The target is the HTH-type transcriptional activator HxlR from Bacteria.

Target sequence: MDKYCQLAQIGYQKFEKVVDILGGKWKLRILYFLGLHRVLRYSELKKLLTPITHKMLSMQLRELEHSGIIIRTEYPQVPPKVEYSISPKGKALMPIFEEMANWIVTYESENQ

Starting nanobody, numbered sequentially along the chain: EVQLVESGGGLVQAGGSLRLSCVASGITSNLNFMAWYRQPPGNERDWVATIHNDAEIYADSVKGRFTVSRDNAKNTLYLQMNSLEPEDTATYYCWDPLRNIWGQGTLVTVSS

All structures and binding effects described here were computed with a predictive model; none were measured.

### Mutant 1: F33L and A55V

Two changes were made to the starting nanobody. In CDR1, F33 had packed against target residues Y32, F33 and L36; in CDR2, A55 had rested on target K47. The double mutant was predicted to bind more weakly, so the starting nanobody remained the working design. The model gave no reliable placement for either new side chain. The pair cannot be separated, but one possibility is that valine, bulkier than alanine, was crowded beside K47.

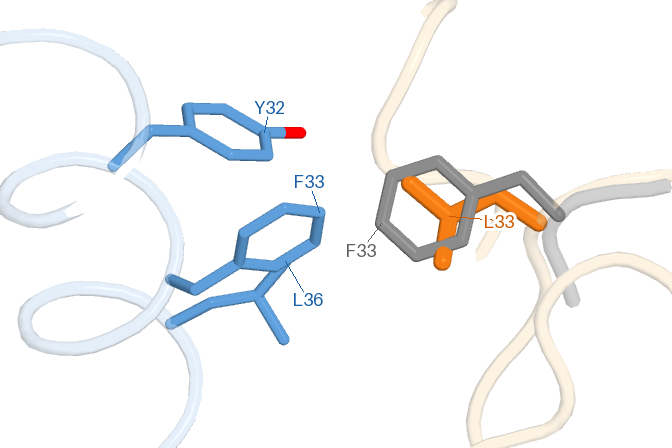
Close-up of F33L, with the old side chain in gray, the new one in orange and target residues Y32, F33 and L36 in blue. These views use one predicted model apiece and draw its polar contacts as dashes; the text follows the consensus of the predictions, so the two can differ.

### Mutant 2: A55G and I57V

Both changes fell in CDR2. A55 touched target K47, while I57 lay across target H37, E44, K47 and L48. Together they were predicted to destabilize the complex strongly, and neither was kept. The new side chains could not be placed with confidence. Both changes remove hydrophobic bulk, glycine having no side chain beyond hydrogen, so lost packing is a plausible cause, though its share at each position is unknown.

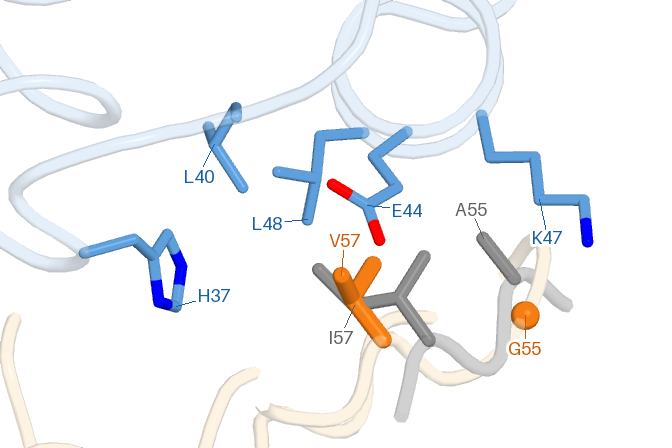
Close-up of A55G and I57V, with target residues H37, L40, E44, K47 and L48.

### Mutant 3: T50V and P97Y

T50, in CDR2, both hydrogen-bonded to target H37 and packed on it. P97, in CDR3, only grazed target Y32. Predicted binding was reduced, and the working design stood. No dependable contacts were modelled for V50 or Y97. Valine is close to threonine in size but has no hydroxyl, so its side chain could not replace the hydrogen bond to H37; that may have contributed, alongside any effect of the much larger tyrosine.

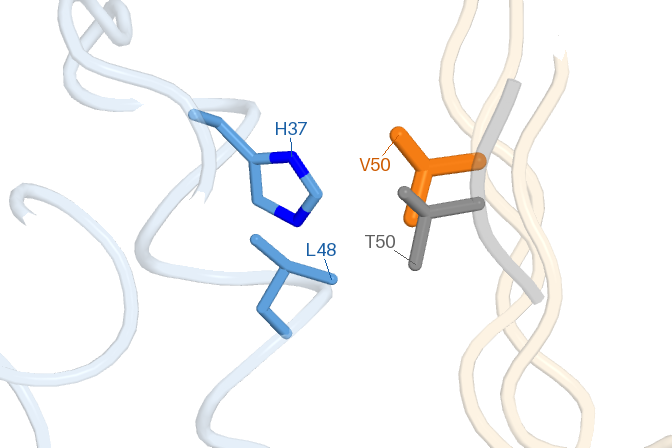
Close-up of T50V, with target residues H37 and L48.

### Mutant 4: F33L and I57P

F33 again gave up its place against target Y32, F33 and L36, this time together with I57, which covered target H37, E44, K47 and L48. The mutant ranked far worse, and the working design was unchanged. Neither replacement had a trustworthy position in the model. Proline restricts the backbone and has a differently shaped side chain from isoleucine, which may have disturbed this part of CDR2, but the paired test does not prove it.

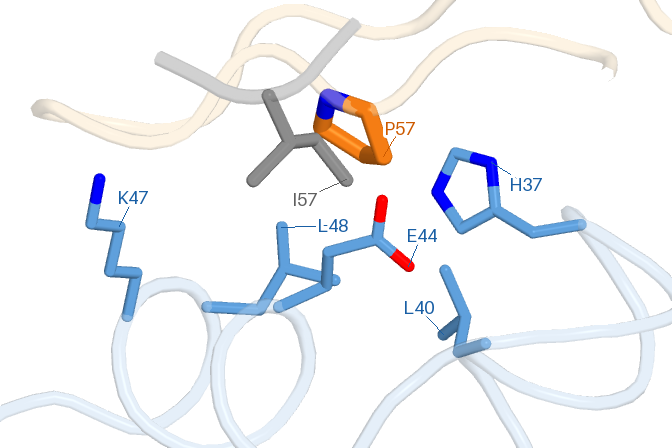
Close-up of I57P, with target residues H37, L40, E44, K47 and L48.

### Mutant 5: E56I and P97D

E56, in CDR2, made only marginal contact with target K47, and P97 made equally slight contact with target Y32. This mutant outperformed its parent in silico, and both changes were carried forward. D97 now hydrogen-bonded to Y32 and packed on it, while I56 still only brushed K47. Some contacts disappeared: binder F33 no longer packed on target Y32 or F33, and H52 lost its hydrogen bond to the backbone of L48. The new polar contact at Y32 probably helped, though the effect of E56I was not isolated.

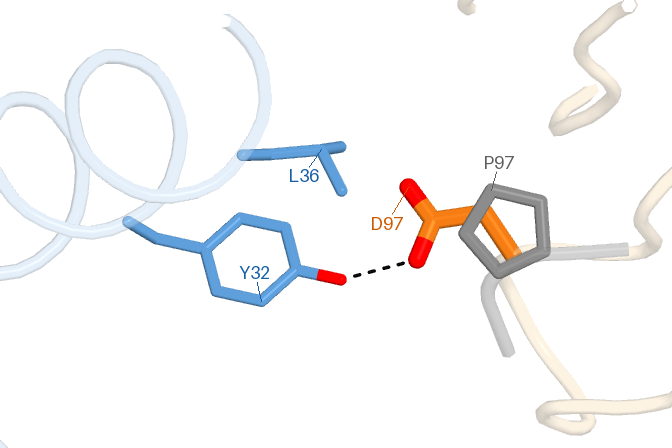
Close-up of P97D, with target residues Y32 and L36.

### Mutant 6: I57P and D97N

In the new working design, I57 packed on target H37, E44 and L48, and D97 held Y32 by a hydrogen bond and packing. Changing both was predicted to weaken binding greatly, so I57 and D97 stayed. The model placed neither new residue confidently. Proline's constraint on the CDR2 backbone is again a reasonable suspect, but D97N was changed at the same time.

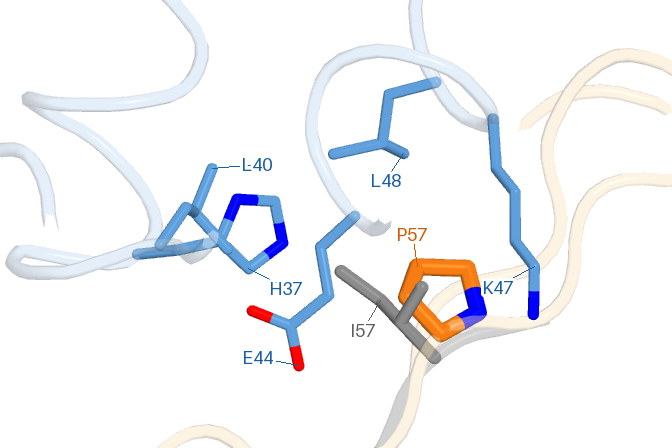
Close-up of I57P, with target residues H37, L40, E44, K47 and L48.

### Mutant 7: I56V and I57T

These neighboring CDR2 changes shortened I56, which had slight contact with target K47, and replaced I57, which packed on target H37, E44 and L48. The complex was predicted to be severely destabilized, and the working design was retained. Neither new side chain was reliably positioned. Threonine is smaller and more polar than isoleucine, so it probably suited the hydrophobic contact with L48 less well; any contribution from I56V remains unresolved.

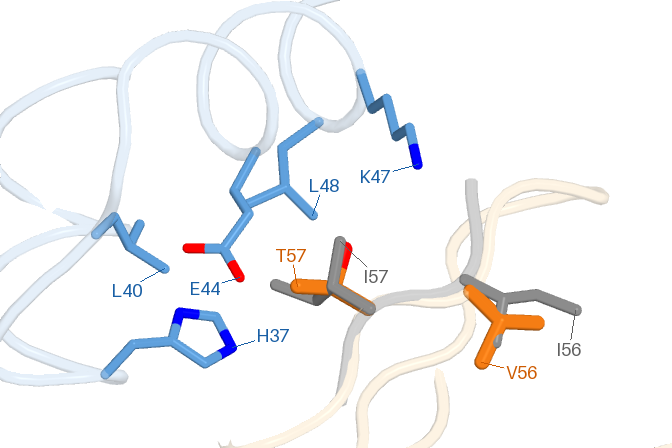
Close-up of I56V and I57T laid onto the earlier design's pose, with target residues H37, L40, E44, K47 and L48.

### Mutant 8: I57V and D97N

The same two positions as in mutant 6 were changed, with valine now at 57. I57 contacted target H37, E44 and L48; D97 bonded to and packed on Y32. Predicted binding was essentially unchanged, and neither change was adopted. V57 kept E44 and L48 but lost H37, while N97 kept the hydrogen bond to Y32. Binder F33 regained packing on target Y32 and F33, and H52 regained its bond to the backbone of L48 while losing packing there. Both replacements preserve much of the original chemistry, which may explain the near-equal result.

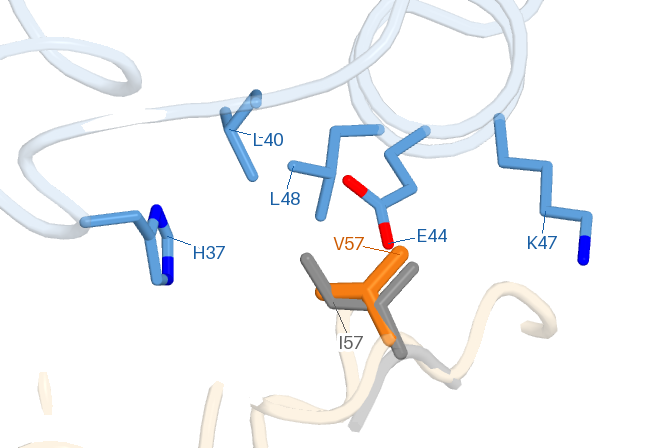
Close-up of I57V, with target residues H37, L40, E44, K47 and L48.

### Mutant 9: S29F

S29, in CDR1, had no steady contact with the target. Changing it alone was predicted to stabilize the complex, and F29 joined the working design. F29 itself made no steady target contact either. Elsewhere, however, binder F33 packed on target Y32, F33 and L36, while H52 lost its packing on L48. The benefit may therefore be indirect, with the large aromatic side chain favoring a different CDR1 arrangement, but the contacts do not establish this.

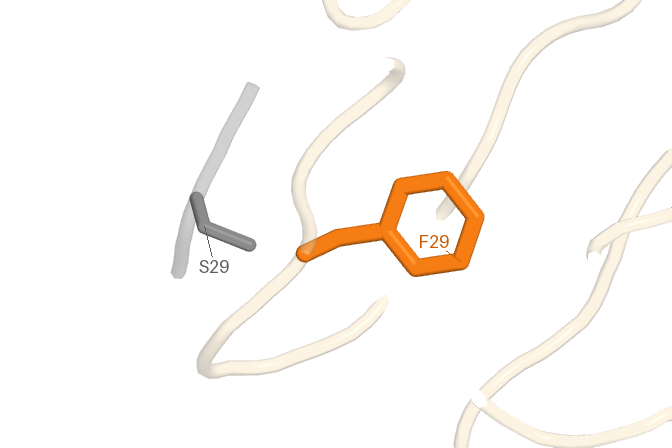
Close-up of S29F, with the old binder laid onto the new pose and no target residue close enough to be drawn.

### Mutant 10: H52R

H52, in CDR2, packed on target F33 and hydrogen-bonded to the backbone of L48. Its replacement by arginine ranked worse, and H52 was kept. R52 was modelled with the same two contacts, so the contacts alone do not explain the loss. Arginine's longer, positively charged side chain may simply be less comfortable beside hydrophobic F33 and L48.

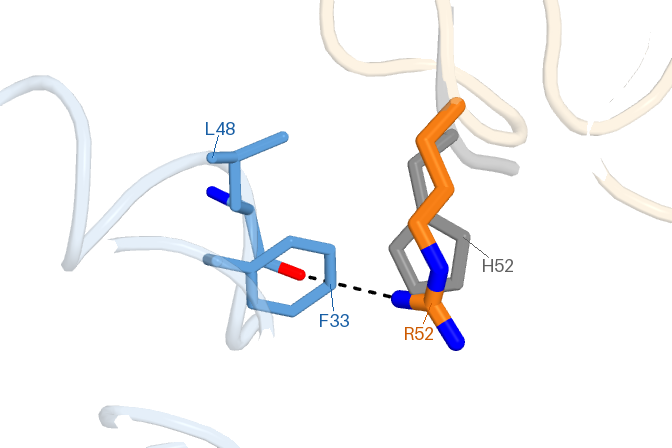
Close-up of H52R, with target residues F33 and L48.

### Mutant 11: N32D and H52R

Arginine was tried again at 52, where histidine met target F33 and L48, now with a change at N32, a CDR1 residue without steady target contact. The double mutant underperformed in silico, and neither change was kept. R52 retained the earlier contacts and added packing on L48, and D32 touched nothing steadily, but binder F33 lost its packing on target Y32, F33 and L36. That loss may have contributed, though it cannot be assigned to one change.

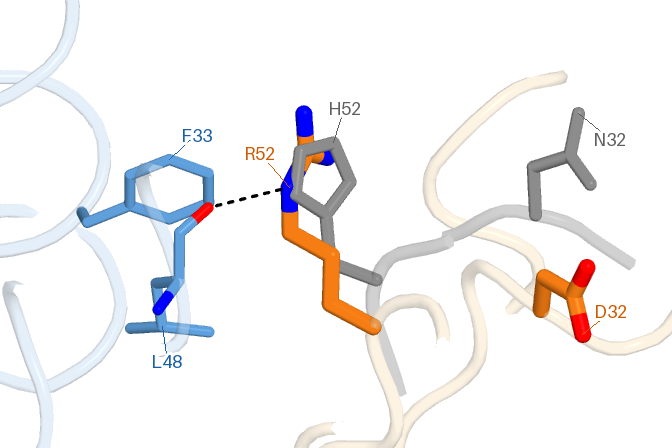
Close-up of N32D and H52R, with target residues F33 and L48.

### Mutant 12: F33L and L98N

F33 packed on target Y32, F33 and L36, while L98, in CDR3, had no steady target contact. With both changed, the mutant was predicted to bind more tightly, and L33 and N98 entered the working design. L33 packed only on target F33, and N98 still made no steady contact. With fewer direct contacts recorded at 33, the interface does not explain the gain, nor can it be credited to either change alone.

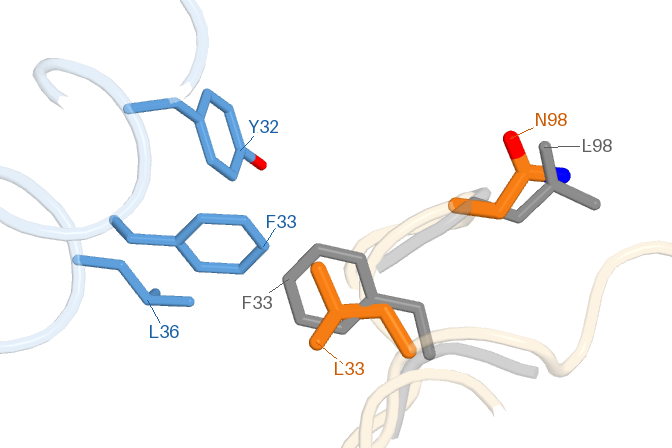
Close-up of F33L and L98N, with target residues Y32, F33 and L36.

### Mutant 13: D97P

This single change restored the original proline at 97, replacing an aspartate that hydrogen-bonded to and packed on target Y32. Predicted binding was reduced, and D97 was retained. P97 packed on L36 instead, and the close approach of D60 to target E44, two like charges, was no longer seen. Proline's side chain cannot form a hydrogen bond, so losing the polar link to Y32 is the likeliest reason.

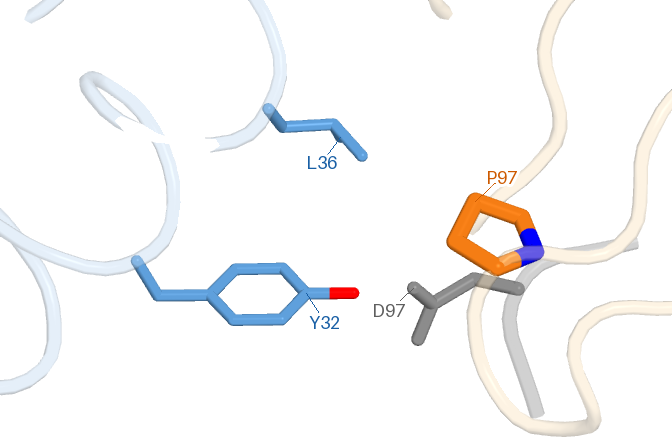
Close-up of D97P, with target residues Y32 and L36.

### Mutant 14: D97Y

Tyrosine now replaced D97 and its hydrogen bond and packing at target Y32. The mutant ranked far worse, leaving D97 in place. This happened even though Y97 packed on Y32, F33 and L36 and hydrogen-bonded to H37. T50 lost both its contacts with H37 and packed on L48, while H52 exchanged F33 for L48. The bulky ring probably gained its own contacts at the expense of its neighbors' arrangement.

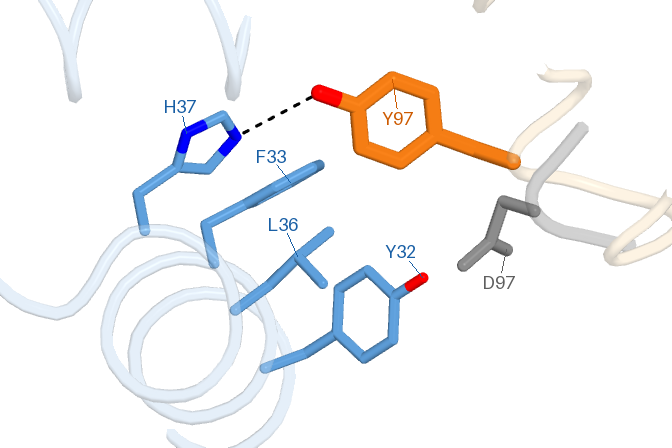
Close-up of D97Y, with target residues Y32, F33, L36 and H37.

### Mutant 15: T50D

T50 hydrogen-bonded to target H37 and packed on it. Aspartate in its place was predicted to destabilize the complex, so the working design kept T50. D50 preserved the hydrogen bond but not the packing, and I57 also lost its packing on H37. Keeping the polar contact was evidently not enough in the model; the charged side chain may fit less well against this surface.

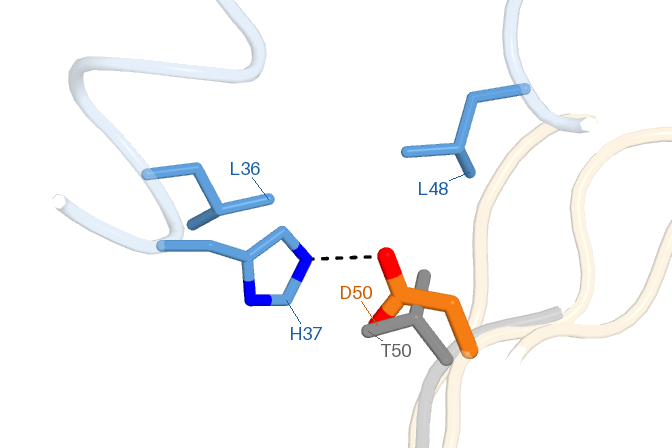
Close-up of T50D, with target residues L36, H37 and L48.

### Mutant 16: F29N and T50R

F29 now grazed target Q112, and T50 held H37 through a hydrogen bond and packing. Changing both ranked worse, and neither was adopted. N29 made no steady contact. R50 kept the bond to H37 and packed on F33, H37 and L48; D46 gained a salt bridge with target R38, and W47 gained a hydrogen bond to the backbone of H37 and packing on L40. Against this, L33 lost F33, H52 lost its bond to the backbone of L48, and I57 lost H37. The large, charged arginine may have displaced these neighbors.

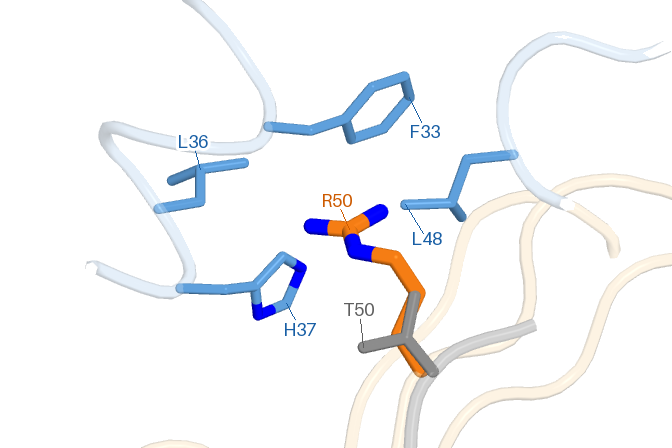
Close-up of T50R, with target residues F33, L36, H37 and L48.

### What this surface asks of a binder

The best design was the working design from mutant 12, carrying S29F, F33L, E56I, P97D and L98N. It was predicted to bind far more tightly than the starting nanobody, with moderate confidence in its interface.

Final nanobody: EVQLVESGGGLVQAGGSLRLSCVASGITFNLNLMAWYRQPPGNERDWVATIHNDAIIYADSVKGRFTVSRDNAKNTLYLQMNSLEPEDTATYYCWDDNRNIWGQGTLVTVSS

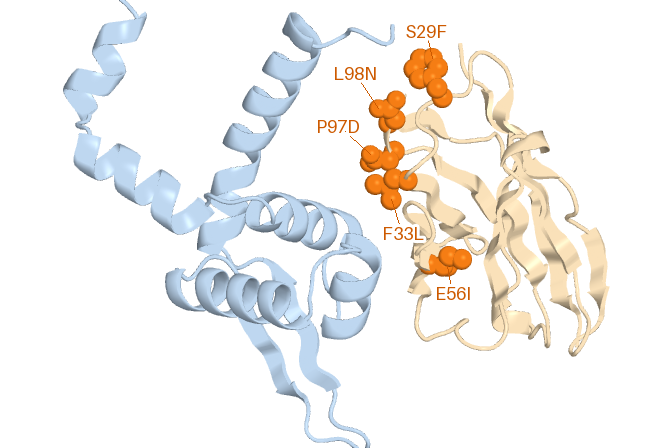
The whole final complex, with the target in pale blue, the binder in pale orange and the side chains that differ from the start as orange spheres.

The predictions favor a hydrophobic, branched side chain at 57, against target H37, E44, K47 and L48. Isoleucine served best; valine was tolerated in one pairing but not another, and the pairs containing proline or threonine did badly. At 50, they favor small, uncharged threonine, which both bonds to and packs on H37: valine, aspartate and arginine all accompanied losses, although only aspartate was tested alone. Histidine is favored over arginine at 52, beside F33 and L48.

At 97, a compact polar residue suits Y32. Aspartate beat proline and tyrosine in single changes, and asparagine looked acceptable when paired with I57V. Alanine at 55 is best left alone on present evidence, since both pairs that altered it ranked worse. An aromatic residue at 29 helped without steady contact, while the value of leucine at 33 appears to depend on its companions. W47 on H37, W95 on L36 and the D60 salt bridge with R41 also belong to the final interface, but were never varied. Above all, added bulk or charge should be judged by what it displaces: Y97 and R50 both gained contacts in mutants that were predicted to bind more weakly.